A surface that mixes charged and oily side chains poses a double problem: a binder must cover the nonpolar parts while leaving each charge with water or a suitable partner. The target here, a GIY-YIG nuclease family protein, presented such a surface on a helix and a neighbouring strand. All structures and outcomes below were computed, and real binding may differ from these predictions.

Target sequence: MDQRKKELIAAYKSRPLTAGVTVIRNSINGRYLLETPINPRGTQNRFAFSQNTDNCVYAKLQADWKAFGKDAFTFEILEEIEQKPEQTPEEFKSDLETLGALWAAKFDPALSY

Starting minibinder: QDREIREIFQRAREELRRLARPSGISEEKADAKAEAFERIAERRLRGLSPESRIEDLAIFREELIAFFARQRRRRR

In silico complex, binder last:
């Protein structure tokens, strides 16, 4: 493997991640789906695609999507965190899980999808 | 200010260790969660007054403990 390719792969592997906590809310019944994606912008695009095509790709939401319609649902990125250069993947995963726990504590678990 | 923040962090660590024992979770894993809480708290508290930091941090600690206590129940 040539040296330049090794350097590019190492730089790509070392680039910081920006993860976060996202929520999809059903405005009619107050239920929600809380997630901690590694790529919340990608999750935002996935939700937008489901809504624009009226094709719910979220199995947990499909019954209520049919019953209440696509427009009952909203998407929000609640908070983002960036991986620091010195953080291992394990430490960053722990930070993300803890951030998700802090957000989950603010929601009624009975209303979770 | 700094002493009160350190006390809140220490209490969070103690509570997470206490919750970990009956669940079979190691103290090392509980301490990792406490350290993650500290990093998140520091990030959120930037720019706040010292008084606001104490109040918000105490709330964050209670929310964290409540969530992990509920998650332990869900494993049953």
């Amino acid at each position: 493997m040539d040296q330049r390719k090794k350097e590019l792969i190492a730089a790509y592997k070392s680039r910081p991640l920006t993860a976060g906590v996202t929520v999809i809310r059903n405005s009619i019944n107050g239920r929600y789906l809380l997630e901690t994606p590694i790529n919340p912008r990608g999750t935002q695009n996935r939700f937008a695609f489901s809504q624009n095509t009226d094709n719910c790709v979220y199995a947990k939401l499909q019954a209520d999507w049919k019953a209440f319609g696509k427009d009952a649902f909203t998407f929000e990125i609640l908070e983002e965190i960036e991986q620091k250069p010195e953080q291992t993947p394990e430490e960053f995963k722990s930070d993300l899980e803890t951030l998700g726990a802090l957000w989950a504590a603010k929601f009624d678990p009975a209303l979770s999808y | 200010q700094d002493r009160e923040i350190r006390e809140i962090f220490q209490r969070a660590r103690e509570e997470l260790r206490r919750l970990a024992r009956p669940s079979g979770i190691s103290e090392e894993k509980a301490d990792a969660k406490a350290e993650a809480f500290e990093r998140i708290a520091e990030r959120r508290l930037r720019g706040l007054s010292p008084e606001s930091r104490i109040e918000d941090l105490a709330i964050f600690r209670e929310e964290l403990i409540a969530f992990f206590a509920r998650q332990r129940r869900r494993r049953r």

Residues cited from 79 upward belong to the target, and lower numbers to the binder. Initially, the binder's second helix set Ala36 and Ile40 against the target helix and offered Arg39, Arg43 and Arg44 to acidic groups. Its third helix contributed Glu63, Leu64 and Phe67. Each round was compared with the reference, the best design up to that point.

Round 1 put glutamate in place of Lys29 and isoleucine in place of Arg44, and the predicted effect was negative. No reliable pose emerged. Lys29 had lacked a steady partner, but Arg44 had formed a salt bridge with the target's Glu79, which isoleucine cannot do.

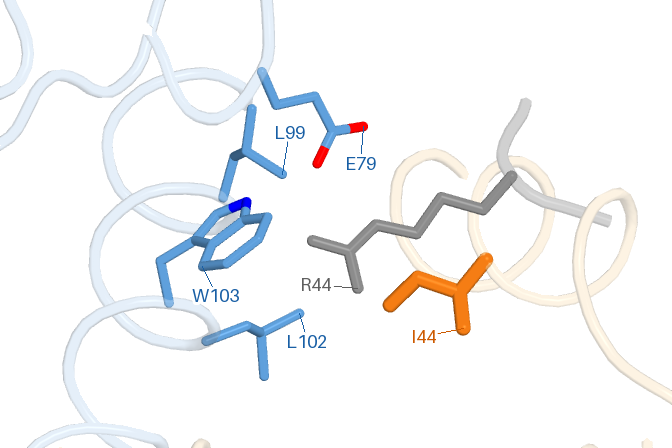
Isoleucine in place of Arg44 near Glu79, Leu99 and Trp103, with the old side chain gray, the new one orange and target residues blue. Each close-up shows one of several predicted models, with close polar atoms joined by dashes; a bond that most other predictions lack is treated as absent in the text.

Serine in place of Ile40, with asparagine in place of Glu63, had a negative predicted effect in round 2. The binder could not be placed with confidence. Ile40 had rested on Asp95, Thr98 and Leu99, and Glu63 had paired with Lys106, so both nonpolar bulk and a complementary charge were removed.

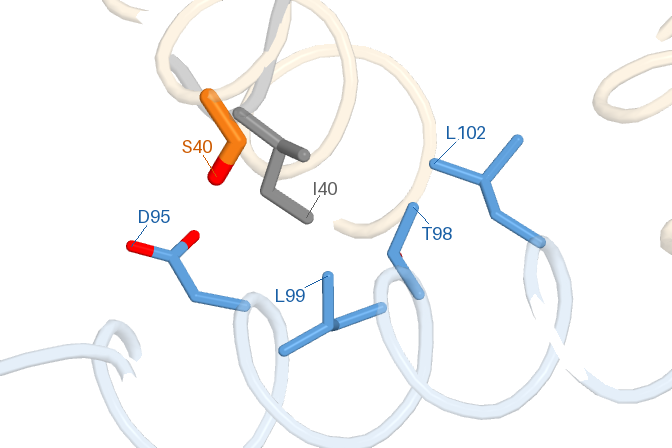
Serine in place of Ile40, overlaid on the reference pose near Asp95, Thr98, Leu99 and Leu102.

For round 3, tryptophan in place of Arg43 and phenylalanine in place of Glu63, the prediction was negative. The pose was again uncertain. Arg43 had paired with Glu79, hydrogen-bonded to the Glu80 backbone and leaned on Ile81. Aromatic rings could replace neither its charge nor that of Glu63.

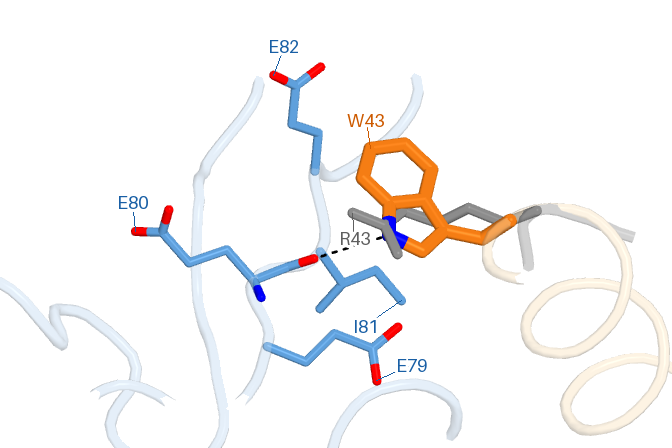
Tryptophan in place of Arg43 beside Glu79, Glu80 and Ile81.

Round 4 introduced proline in place of Arg3 and serine in place of Ala36, with a positive predicted effect. Position 3, in the first helix, made no lasting target contact either way. Serine preserved alanine's packing against Asp95 and Thr98 and added hydrogen bonds to Ser94 and Asp95. A small hydroxyl plausibly suited this close, polar spot, although it was not tested alone. Both changes entered the reference.

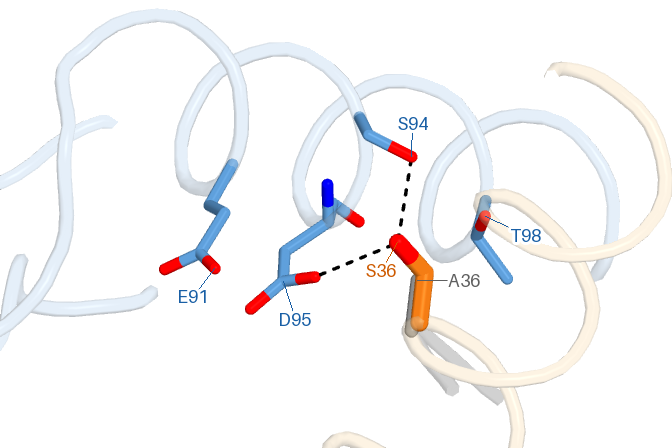
Serine in place of Ala36 among Ser94, Asp95 and Thr98.

The predicted effect of alanine in place of Leu64 and aspartate in place of Phe67, in round 5, was negative. Alanine fell short of Leu102, which leucine had touched. Aspartate met Ala101 but lost the ring's contact with Ala104, and a carboxylate beside methyl groups was probably a poor match. The Glu63 salt bridge also disappeared.

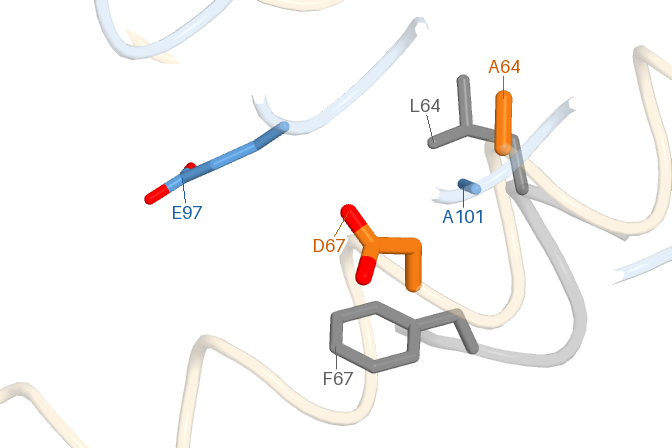
Aspartate in place of Phe67 and alanine in place of Leu64 near Glu97 and Ala101, with the old binder overlaid on the new pose.

In round 6, glutamate in place of Arg39 and glutamine in place of Ile40 gave a strongly negative prediction. No dependable pose was found. Reversing the charge that had paired with Asp95 probably introduced repulsion, while glutamine brought a polar amide where isoleucine had covered Leu99.

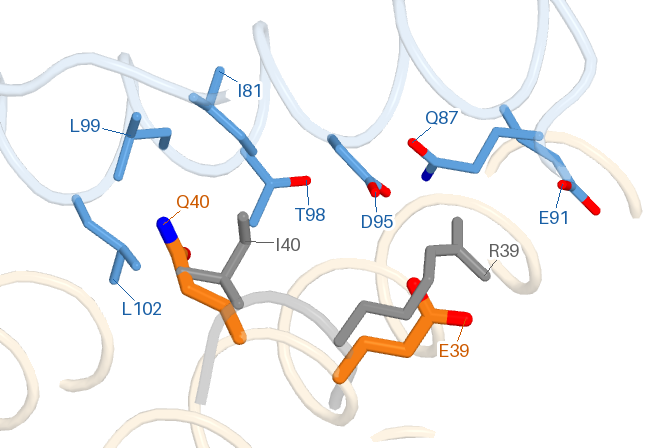
Glutamine in place of Ile40 and glutamate in place of Arg39, overlaid on the reference pose near Glu91, Asp95 and Leu99.

Round 7 combined asparagine in place of Arg44 with leucine in place of Phe60; the predicted effect was negative. Leucine, in the third helix, maintained contact with Leu102. Short, neutral asparagine only grazed Glu79 and Leu99, forfeiting arginine's salt bridge. The Glu63 pairing with Lys106 lapsed too, though Lys33 found Glu97.

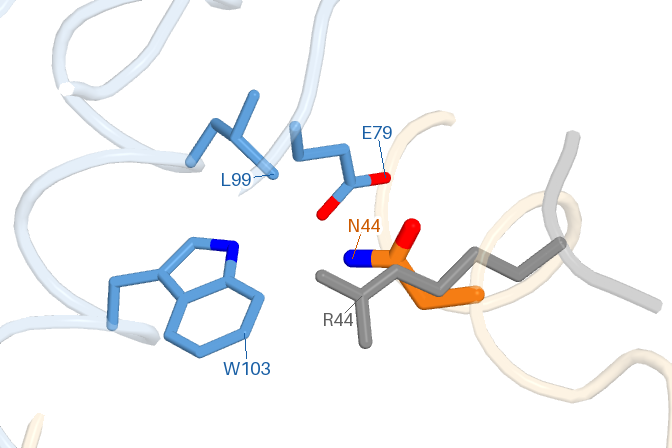
Asparagine in place of Arg44 near Glu79, Leu99 and Trp103.

Leucine in place of Phe60 returned in round 8, alongside tyrosine in place of Phe67, and the predicted effect was strongly positive. Leucine still met Leu102, and tyrosine lay across Ala101 and Ala104 as phenylalanine had. Elsewhere, the binder's Phe37 reached Leu102 and Arg39 gained a salt bridge with Glu91. The benefit may have come from this adjusted fit, since the changed residues' own contacts did not explain it. Both were carried forward.

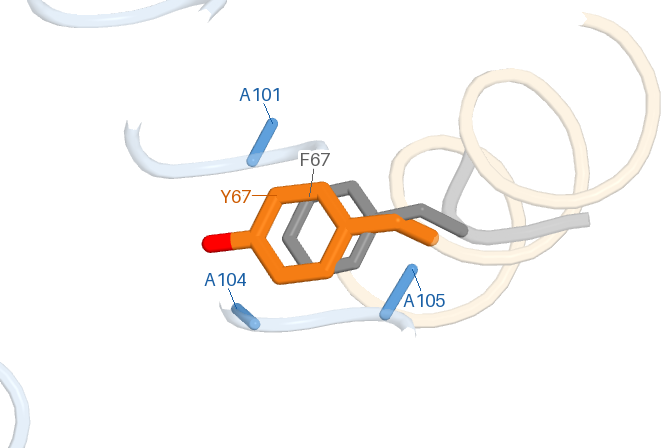
Tyrosine in place of Phe67 beside Ala101, Ala104 and Ala105.

With tyrosine in place of Phe37 and serine in place of Arg44, round 9 had a large negative predicted effect. The binder shifted, and the ring at position 37 met Thr98 instead of Leu102. Serine merely brushed Glu79. Arginine had sat near the like charge of Lys106, but any relief from its removal apparently failed to offset the losses.

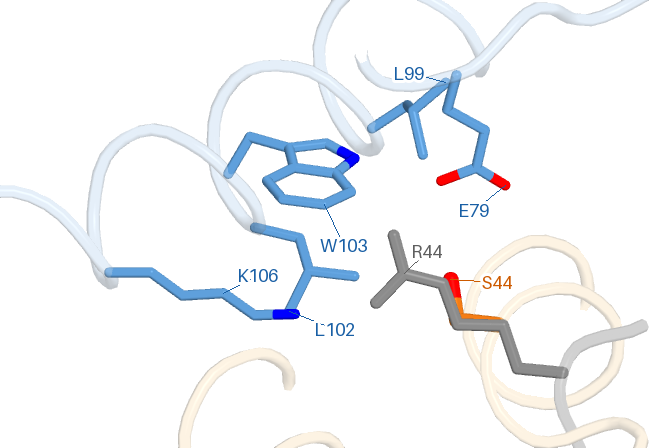
Serine in place of Arg44 near Glu79, Leu99, Leu102 and Lys106.

Round 10 tried arginine in place of Glu7 and leucine in place of Glu63, for a strongly negative predicted effect. Neither residue at position 7 engaged the target steadily. Leucine touched Ala101, whereas glutamate had lain against Ala105 and paired with Lys106. The pose moved and Phe37 left Leu102, suggesting that the salt bridge had helped to position the binder.

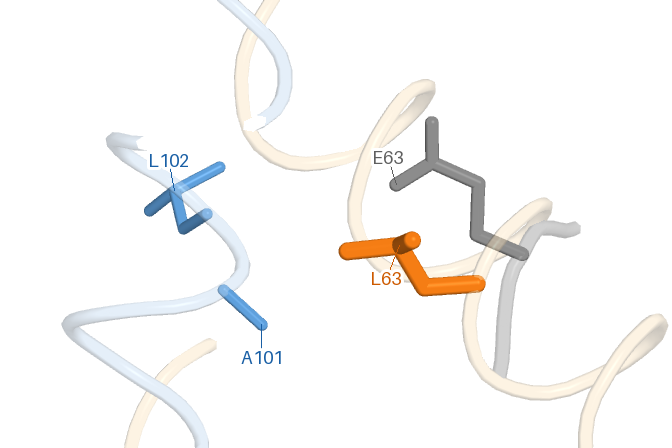
Leucine in place of Glu63 near Ala101 and Leu102, with the old binder overlaid on the new pose.

The prediction for round 11, lysine in place of Phe37 and tyrosine in place of Glu63, was strongly negative. No convincing pose remained. A charged group had replaced the ring on nonpolar Leu102, and a neutral ring had replaced the partner of Lys106; either could have been costly.

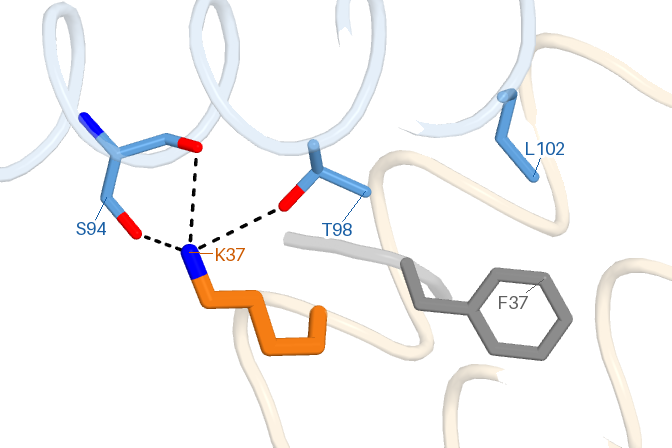
Lysine in place of Phe37 near Ser94, Thr98 and Leu102.

Tryptophan in place of Phe37 and alanine in place of Leu64 produced a large negative predicted effect in round 12. The bigger ring settled on Thr98, and alanine had no stable contact. Both positions thus gave up Leu102, and added bulk at one evidently did not compensate for trimming the other.

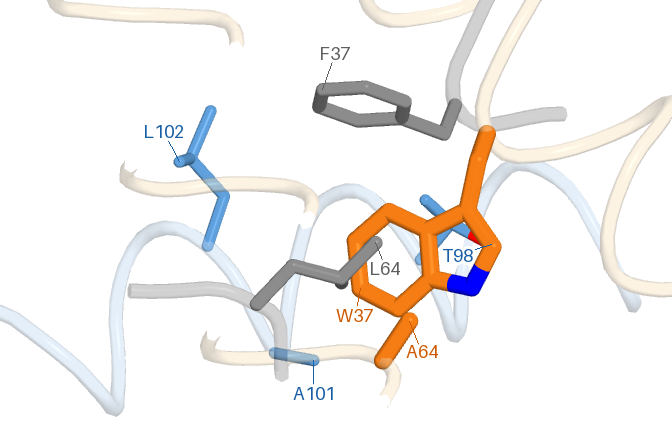
Tryptophan in place of Phe37 and alanine in place of Leu64 near Thr98, Ala101 and Leu102.

In round 13, leucine in place of Phe37 and phenylalanine in place of Leu64 had a strongly negative predicted effect. Leu37 touched both Thr98 and Leu102, but Phe64 found no steady partner, and Tyr67 lost Ala104. The swap conserved the amino acid composition, so shape and placement seemed to matter beyond hydrophobicity.

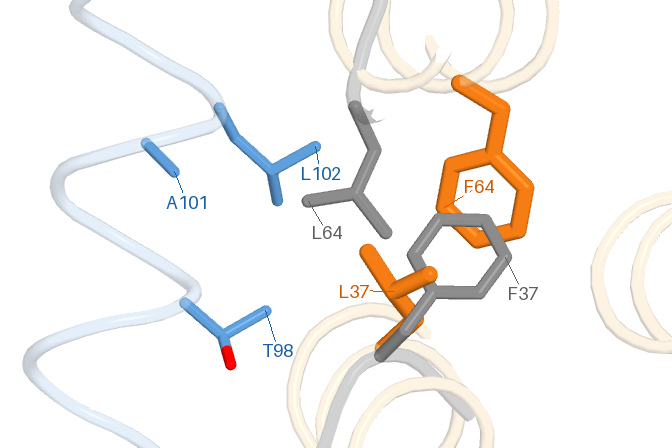
Leucine in place of Phe37 and phenylalanine in place of Leu64 near Thr98, Ala101 and Leu102.

Round 14 brought isoleucine in place of Lys33 and glutamate in place of Ala69, and the predicted effect was positive. Like lysine, isoleucine only skimmed Ser94 and Thr98, and position 69 remained without a steady contact. Any benefit was probably indirect: the binder's Lys29 now paired with Glu97, and Arg70 hydrogen-bonded to the Ala104 backbone. This design became the reference.

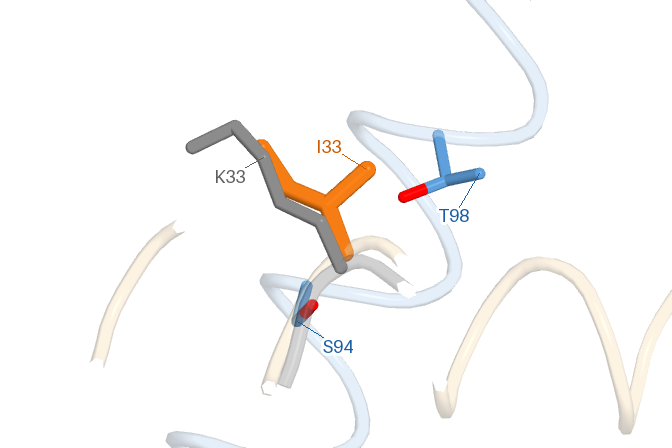
Isoleucine in place of Lys33 near Ser94 and Thr98.

For arginine in place of Glu63 and proline in place of Leu64, in round 15, the predicted effect was strongly negative. The pose could not be established. Arginine put a positive charge where glutamate had faced Lys106. Proline removed the leucine that covered Leu102 and, lacking a backbone NH, may have disturbed the third helix.

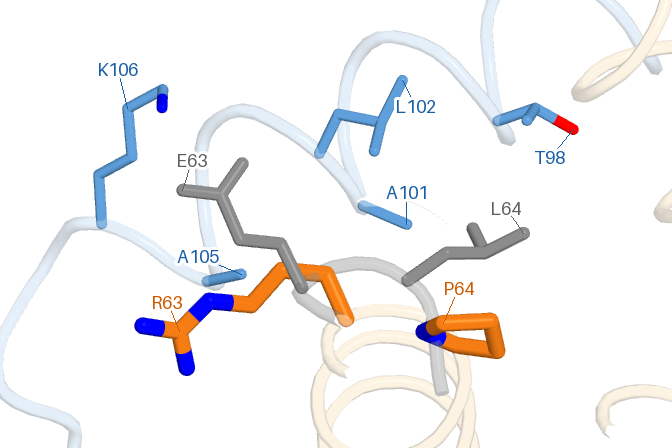
Arginine in place of Glu63 and proline in place of Leu64, overlaid on the reference pose near Leu102 and Lys106.

Round 16 used lysine in place of Ala32 and lysine in place of Arg44, with an essentially neutral predicted effect. Position 32 hydrogen-bonded to Ser94 through its backbone, before and after. Lys44 kept the Glu79 salt bridge, suggesting that a long, positive side chain sufficed. The reference stood.

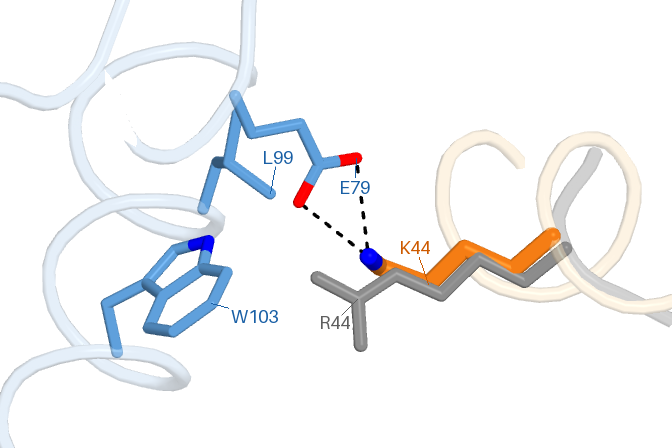
Lysine in place of Arg44 near Glu79, Leu99 and Trp103.

The best design overall was that of round 14, carrying Pro3, Ile33, Ser36, Leu60, Tyr67 and Glu69. Its interface was modelled confidently, and it was predicted to be far better than the start.

Final sequence: QDPEIREIFQRAREELRRLARPSGISEEKADAIAESFERIAERRLRGLSPESRIEDLAILREELIAYFERQRRRRR

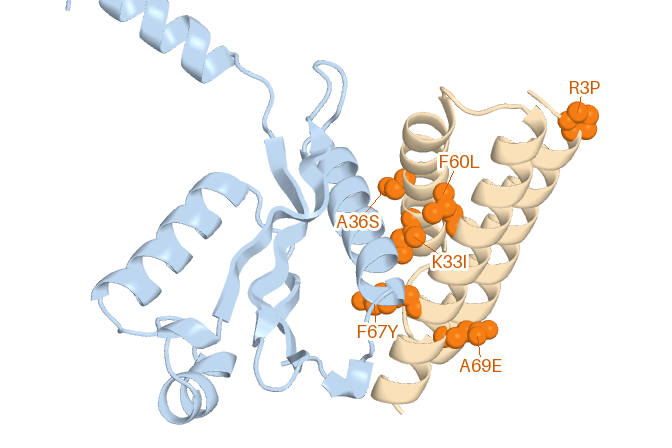
The final complex, with the target pale blue, the binder pale orange and side chains differing from the start as orange spheres.

Because changes came in pairs, individual preferences remained inferences. The predictions favored nonpolar cover for the target's Leu99 and Leu102 from the binder's Ile40, Phe37 and Leu64, an aromatic ring at 67 over Ala101 and Ala104, and a small hydroxyl at 36 beside Ser94 and Asp95. Around this core they favored matched charges: Arg39 for Glu91 and Asp95, Arg43 and either arginine or lysine at 44 for Glu79, Lys29 for Glu97, and Glu63 for Lys106. They disfavored neutralizing or reversing those charges, placing polar residues at 40 or a carboxylate at 67, and reshaping the side chains at 37 and 64 that enclosed Leu102.